The starting design is a 65-residue minibinder that pairs its first strand with a strand of its target, the copper chaperone PCu(A)C from Rhodospirillales, and lays a helix across the neighboring surface.

Target sequence: MTMPAAASKGPITVTGAWARPTIAKMKISAAYFAATIADGATDTLIAAKTPVADKAELHQHIMQGDVAKMRPVDAVPLSPGHPVVFQPGGYHIMIMGVKNPPLREGTTFPLTLTFEKAGDVTVTVNVSKMGSGMSHGTMDHGKMDHGQHK

Starting binder: GRFIMEAILGNITAYVYEARDSYIFVARDDKGRVLDVEEVPKSELKTHEMVFFKIFEIRYNLLKQ

Structure prediction before any mutation:
Amino acid sequence: MTMPAAASKGPITVTGAWARPTIAKMKISAAYFAATIADGATDTLIAAKTPVADKAELHQHIMQGDVAKMRPVDAVPLSPGHPVVFQPGGYHIMIMGVKNPPLREGTTFPLTLTFEKAGDVTVTVNVSKMGSGMSHGTMDHGKMDHGQHK
Amino acid sequence: GRFIMEAILGNITAYVYEARDSYIFVARDDKGRVLDVEEVPKSELKTHEMVFFKIFEIRYNLLKQ
């Protein structure tokens, strides 16, 4: 498994960026990552954009009983010791209006995250099916998206 | 069908109901008016992830108009 590149700006570090391949005729994808902030700082993630699509939005997937609810999120706060995790079933970047070429397994694209204080941080996103079927290495643990399925 | 999913996307909310052999997608504006209804066979949307992506595609296409 290829480790996604980390990106940093000021106190912000973003790691583990990946996105699903686009499915057939649909021009939709979702991107995920982790973000941390250094001791002594706070910030807020407020927006996202990418040149590969018309729109990128912060969204949250919530379960209320048996019903999945997806809603936009205006802001996600960052504070020391409290990483912000975008993962399936939780927060995600909804990528809509994906342009040609479609997002294919094994390719990359840039995603720009806008933080209220730090400004724009651009990360390289790896396109991978691994989000739902990610292999469970326990753990050479400098790695990967293993949220709830570990 | 059974209500299984909703997505709030700007001034449009899309709802998904699961029937026996299909999913029914209903999009409403912020006044509750139905903007679109689409029934899609489960054979075309074989995973919940595909249903998830379909609800956003419908919203995006409506806003693009």

However plausible, all structures and binding effects here are computed, not measured.

Binder Ile4, Glu6 and Ile8 form backbone hydrogen bonds with target Ala68 and Met70. From the helix, Phe53 and Phe56 cover a largely nonpolar target patch that includes Ile23, Ile28 and Met94.

Problem: Binder Phe52 rests against target Met70, His92 and Met94. Is F52M predicted to strengthen or weaken binding?

Solution: It is predicted to strengthen it, and the variant becomes the incumbent, the design on which the next step builds. Met52 touches only target Met70, so a flexible nonpolar chain may fit here more comfortably than a rigid ring.

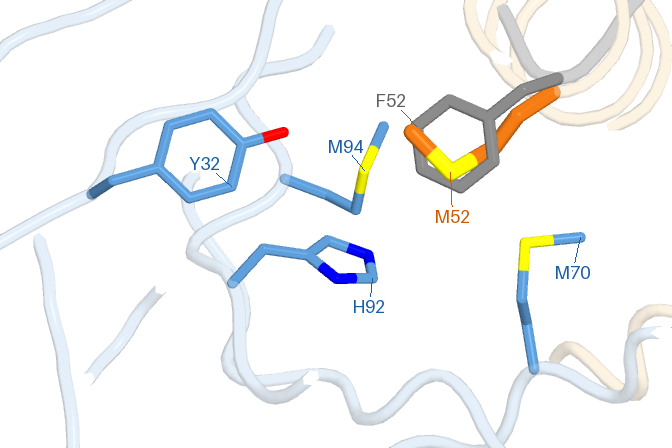
F52M, with the old side chain gray, the new one orange, and target Tyr32, Met70, His92 and Met94 blue. Dashes in these pictures mark polar contacts in a single prediction; the text follows the consensus of the predictions, so the two can differ.

Problem: This step combines R2K, A7S, H48F and Y60F. Binder Arg2 grazes target Asp66, Ala7 touches target Met70, and His48 has no steady partner. Binder Tyr60 hydrogen-bonds to target Asp54 and lies against Met96 and Gly97. Is the variant expected to bind worse?

Solution: No, about equally, so the incumbent stays. In a shifted pose, Lys2 pairs with target Asp145 and Phe48 reaches target His61, Ala68, Met70 and Asp140, while binder Phe60 lacks the hydrogen bond. Gains and losses may cancel.

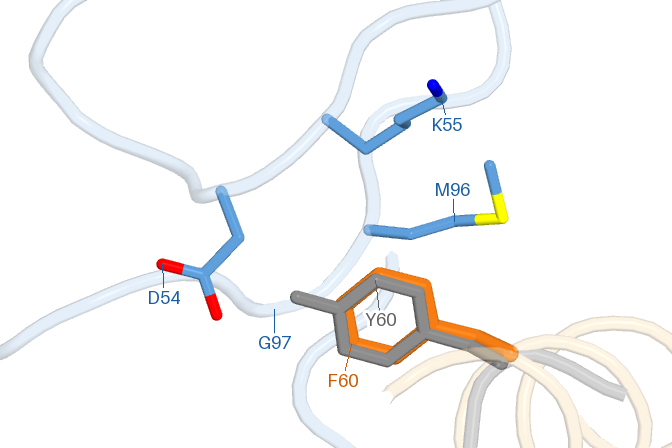
Y60F near target Asp54, Lys55, Met96 and Gly97, with the old binder overlaid on the new pose.

Problem: Binder Phe3 leans on target Val67. Is F3L bad news for predicted binding?

Solution: Neither good nor bad, and the incumbent stays. Leu3 still meets target Val67, suggesting that a ring is unnecessary.

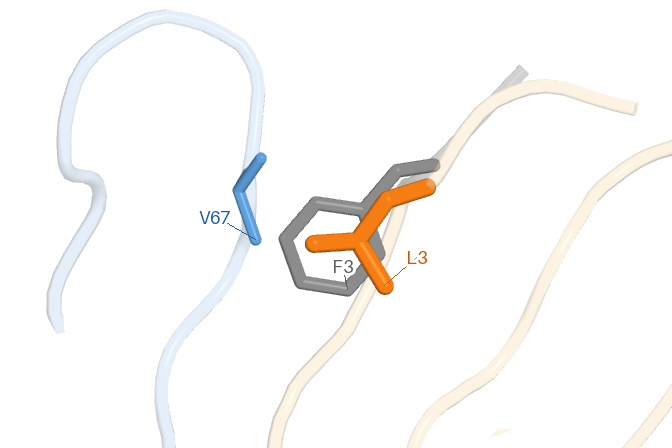
F3L beside target Val67.

Problem: Binder Glu57 lies against target Met26 and Ile28. Does E57L enhance predicted affinity?

Solution: No, it diminishes it and is dropped. Leu57 keeps target Met26, but both it and binder Phe56 lose target Ile28. The branched chain may fit this edge poorly.

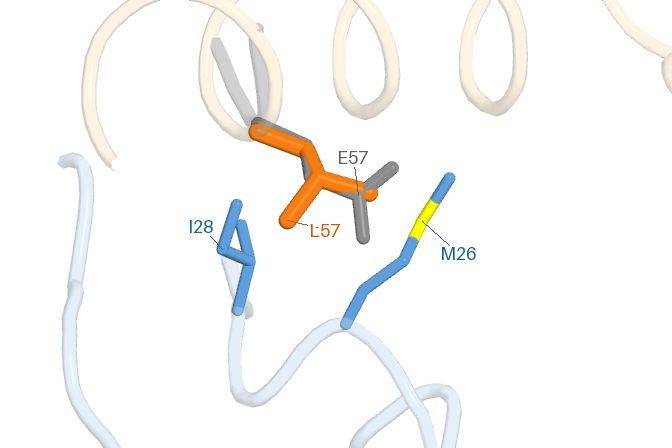
E57L near target Met26 and Ile28, with the old binder overlaid on the new pose.

Problem: Leu9, in a binder loop, brushes target His59. Does L9H bring stronger modelled binding?

Solution: No, it matches the incumbent, which stays. His9 settles against target Pro72, apparently to little benefit.

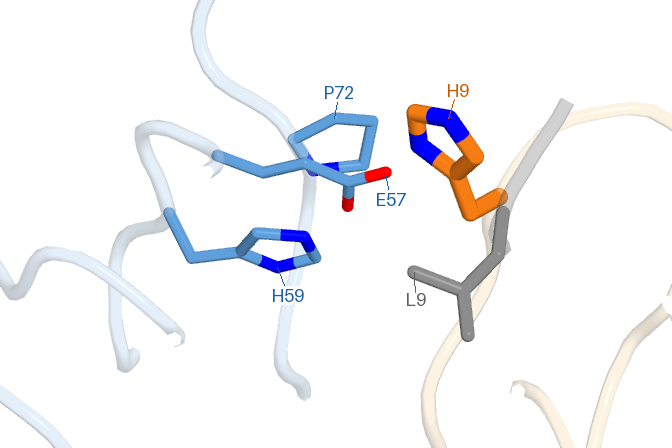
L9H with target Glu57, His59 and Pro72.

Problem: Binder Glu49 forms a salt bridge with target Arg20 and a hydrogen bond with target Tyr32. Would E49K improve predicted binding?

Solution: No, it is a setback and is discarded. Both bonds vanish, and Lys49 puts a positive charge beside target Arg20, which probably repels it.

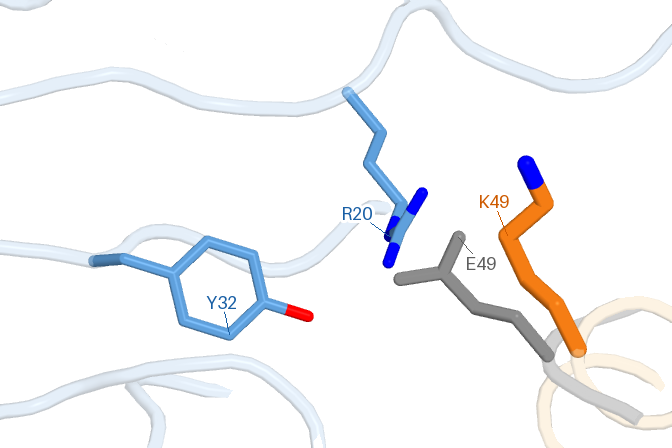
E49K with target Arg20 and Tyr32.

Problem: F3W, E6W, L45I and E57R come together. Binder Phe3 touches target Val67, Leu45 grazes target Met26, and binder Glu57 meets target Met26 and Ile28. Besides pairing strands, Glu6 touches target Lys69 and forms a salt bridge with target Arg71. Does predicted binding strengthen or weaken?

Solution: It weakens greatly, and the incumbent stays. The binder cannot be placed reliably, so contacts cannot tell us which mutation is responsible.

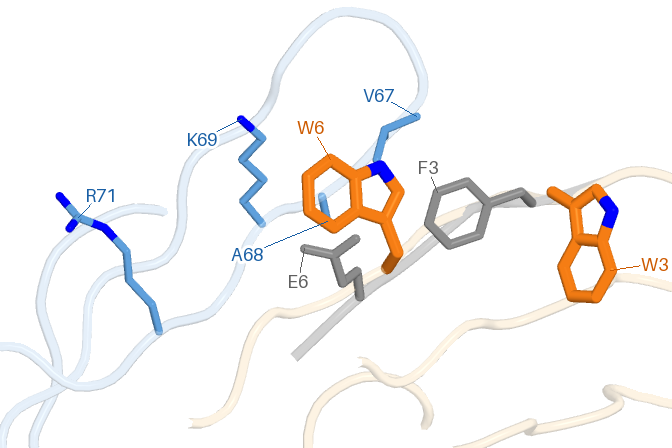
E6W and F3W with target Val67, Ala68, Lys69 and Arg71.

Problem: Binder Lys54 lies along target Met26. Is the K54L variant expected to bind worse?

Solution: Yes, worse, so lysine stays. Leu54 still touches target Met26, but binder Phe53 loses that contact, while binder Glu57 gains a hydrogen bond to the backbone of target Lys27. The helix may sit less favorably against this loop.

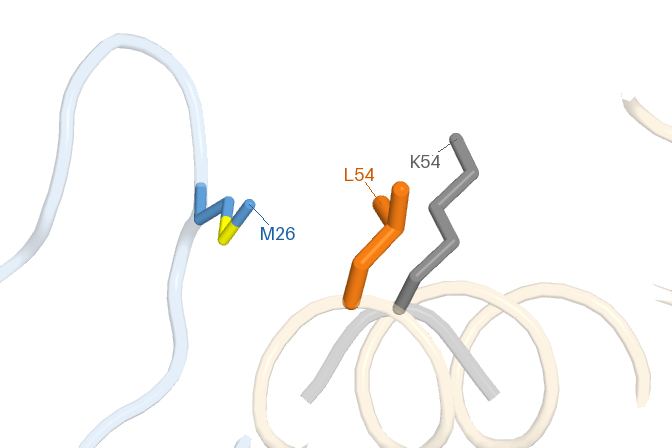
K54L beside target Met26.

Problem: Binder Ile55 only just reaches target Met70. Is I55V bad news for computed binding?

Solution: Neither good nor bad, and it is not kept. The shorter valine has no steady target contact, but there was probably little to lose.

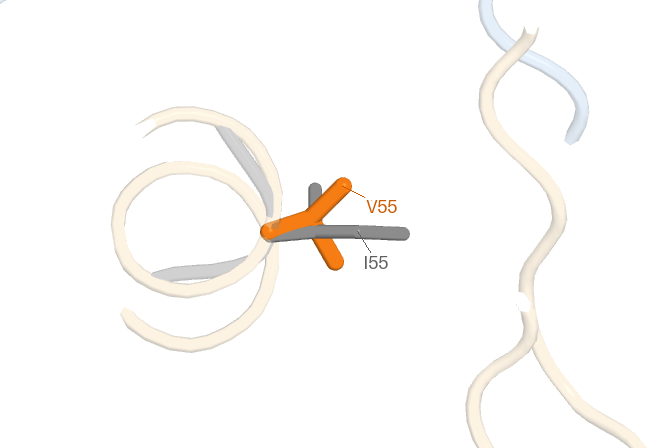
I55V with the old binder overlaid on the new pose and no target residue close enough to draw.

Problem: Binder Phe3 sits against target Val67. Does F3W alone enhance predicted affinity?

Solution: No, it diminishes it and is dropped. Trp3 merely skims target Val67, suggesting that it is too bulky for a spot that accepts phenylalanine or leucine.

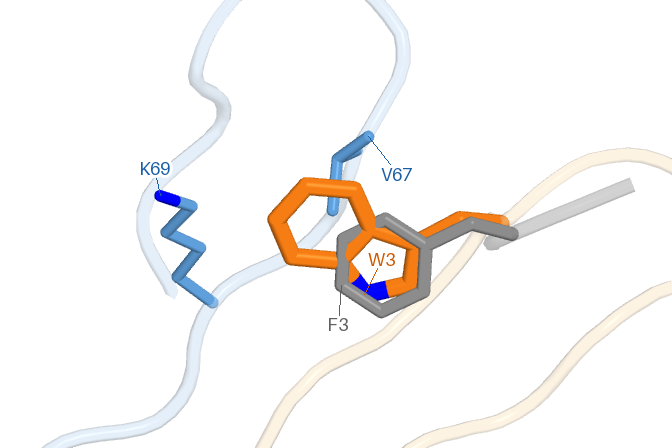
F3W with target Val67 and Lys69.

Problem: This step joins F3L, A7L, D21Y and L63E. Binder Phe3 and Ala7 touch target Val67 and Met70 respectively, while binder Asp21 and Leu63 have no steady target partners. Does stronger predicted binding result?

Solution: Yes, and all four mutations enter the incumbent. Leu3 and Leu7 keep those partners, Glu63 forms a salt bridge with target Lys55, and Tyr21 stays off the interface. Binder Leu9 gains target Pro72, and binder Ile55 gains target Met70. The charge pair and fuller packing may both help, though neither is tested alone.

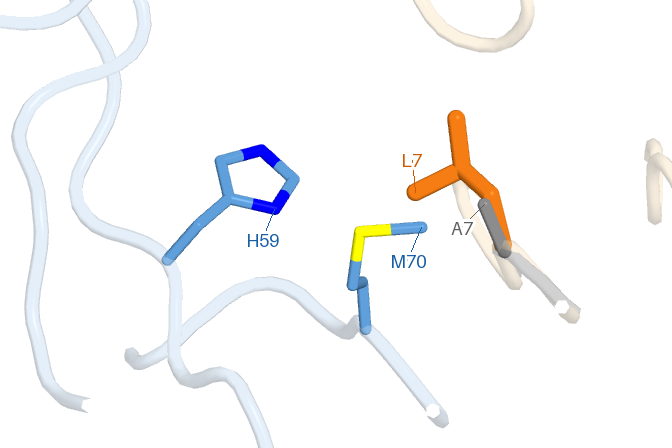
A7L with target His59 and Met70.

Problem: Consider R2V, I4L, L7P and E57S together. Binder Arg2 brushes target Asp66, Ile4 pairs with the backbone of target Ala68, Leu7 touches target Met70, and binder Glu57 meets target Met26 and Ile28. Would this swap improve modelled binding?

Solution: No, it is a large setback and is discarded. Much of the first strand loses contact, although Ser57 hydrogen-bonds to the backbone of target Met26. Proline, which restricts the backbone and lacks an amide hydrogen, is a likely but unproven cause.

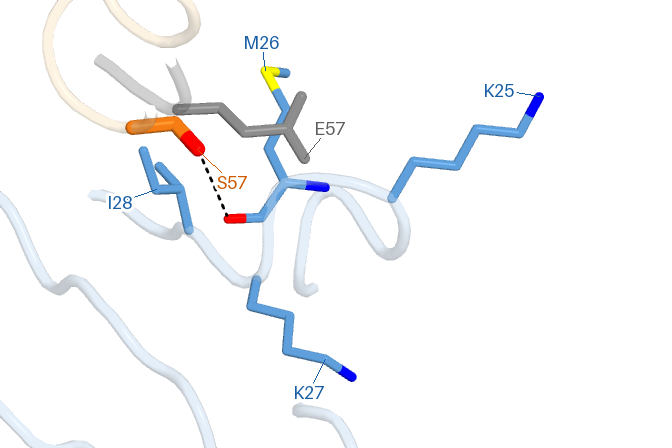
E57S with target Lys25, Met26, Lys27 and Ile28.

Problem: In the incumbent, Met52 touches target Met70 and His92. Is M52K predicted to strengthen or weaken binding?

Solution: It is predicted to weaken it, so methionine stays. Lys52 keeps only target Met70, which binder Ile55 no longer reaches. Partly burying a charge here is probably costly.

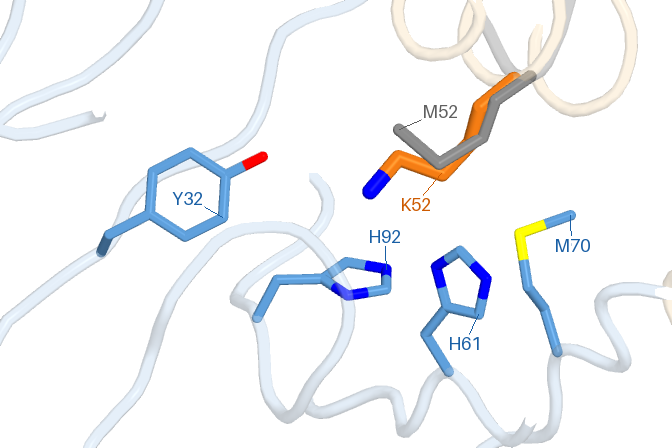
M52K with target Tyr32, His61, Met70 and His92.

Problem: Ala14, on the binder's second strand, has no steady target contact. Is the A14I variant expected to bind worse?

Solution: No, better, and it becomes the incumbent. Ile14 also stays off the interface, but binder Ile8 gains target Arg71 and binder Arg59 gains target Met96. Isoleucine favors strands and may help indirectly by firming up the fold.

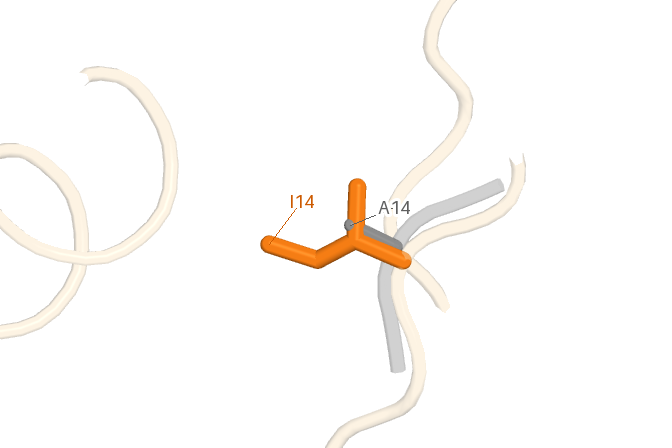
A14I, with no target residue close enough to draw.

Problem: Binder Tyr60 hydrogen-bonds to target Asp54 and covers target Met96 and Gly97. Is Y60L bad news for predicted binding?

Solution: Neither good nor bad, and tyrosine stays. Leu60 retains only target Met96, suggesting that the hydrogen bond adds little.

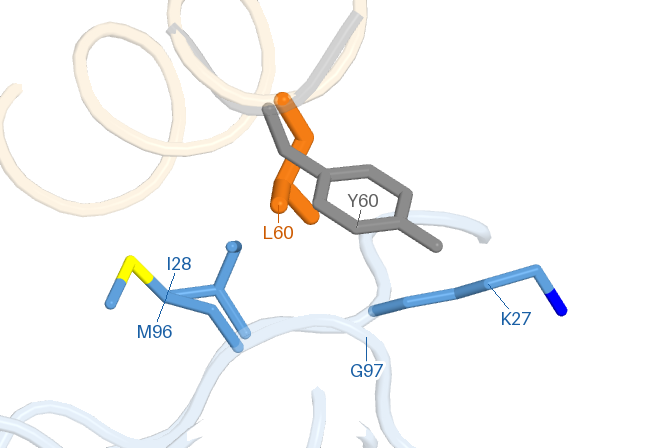
Y60L near target Lys27, Ile28, Met96 and Gly97, with the old binder overlaid on the new pose.

Problem: R2Y, L7V, L9M and M52Q come together. Binder Arg2 grazes target Asp66, Leu7 and Met52 touch target Met70, and Leu9 rests on target Pro72. Is predicted affinity enhanced?

Solution: No, it is greatly diminished, and the incumbent stays. Val7 and Gln52 still touch target Met70, but binder Ile55 loses it, and Met9 moves to target His59. A smaller residue and a polar one may cover target Met70 less well, although no mutation is isolated.

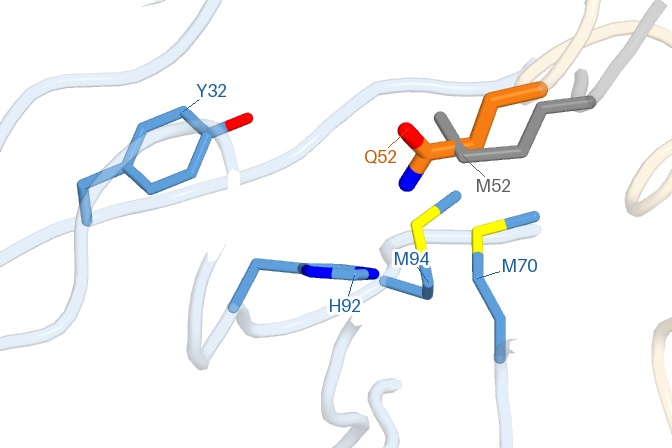
M52Q with target Tyr32, Met70, His92 and Met94.

The best design carries F3L, A7L, A14I, D21Y, F52M and L63E, and is predicted to bind far better than the start, with a confidently modelled interface.

Final binder: GRLIMELILGNITIYVYEARYSYIFVARDDKGRVLDVEEVPKSELKTHEMVMFKIFEIRYNLEKQ

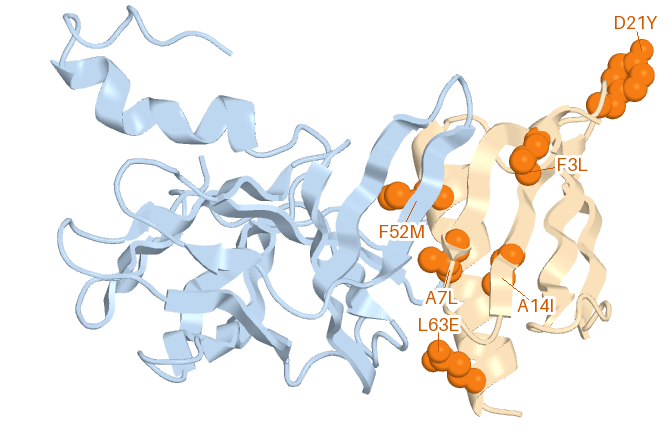
The final complex, with the target pale blue, the binder pale orange and the mutated side chains as orange spheres.

The predictions favor an unbroken first strand, with binder positions 4, 6 and 8 bonded to the backbone of target Ala68 and Met70. They favor nonpolar side chains around target Met70, supplied by binder Met5, Leu7, Met52, Ile55 and Phe56. Binder Phe53 and Phe56 make broad contacts, though neither is varied, and isoleucine at binder position 14 appears to help from outside the interface.

At the rim, the favored design sets binder Glu49, Arg59 and Glu63 against the opposite charges of target Arg20, Glu57 and Lys55, and keeps binder Lys54 and Glu57 beside target Met26. Binder position 3 accepts leucine or phenylalanine, and position 60 tyrosine or leucine. The predictions argue against tryptophan at binder position 3, lysine at 49 or 52, leucine at 54 or 57 and, less certainly, proline in the pairing strand.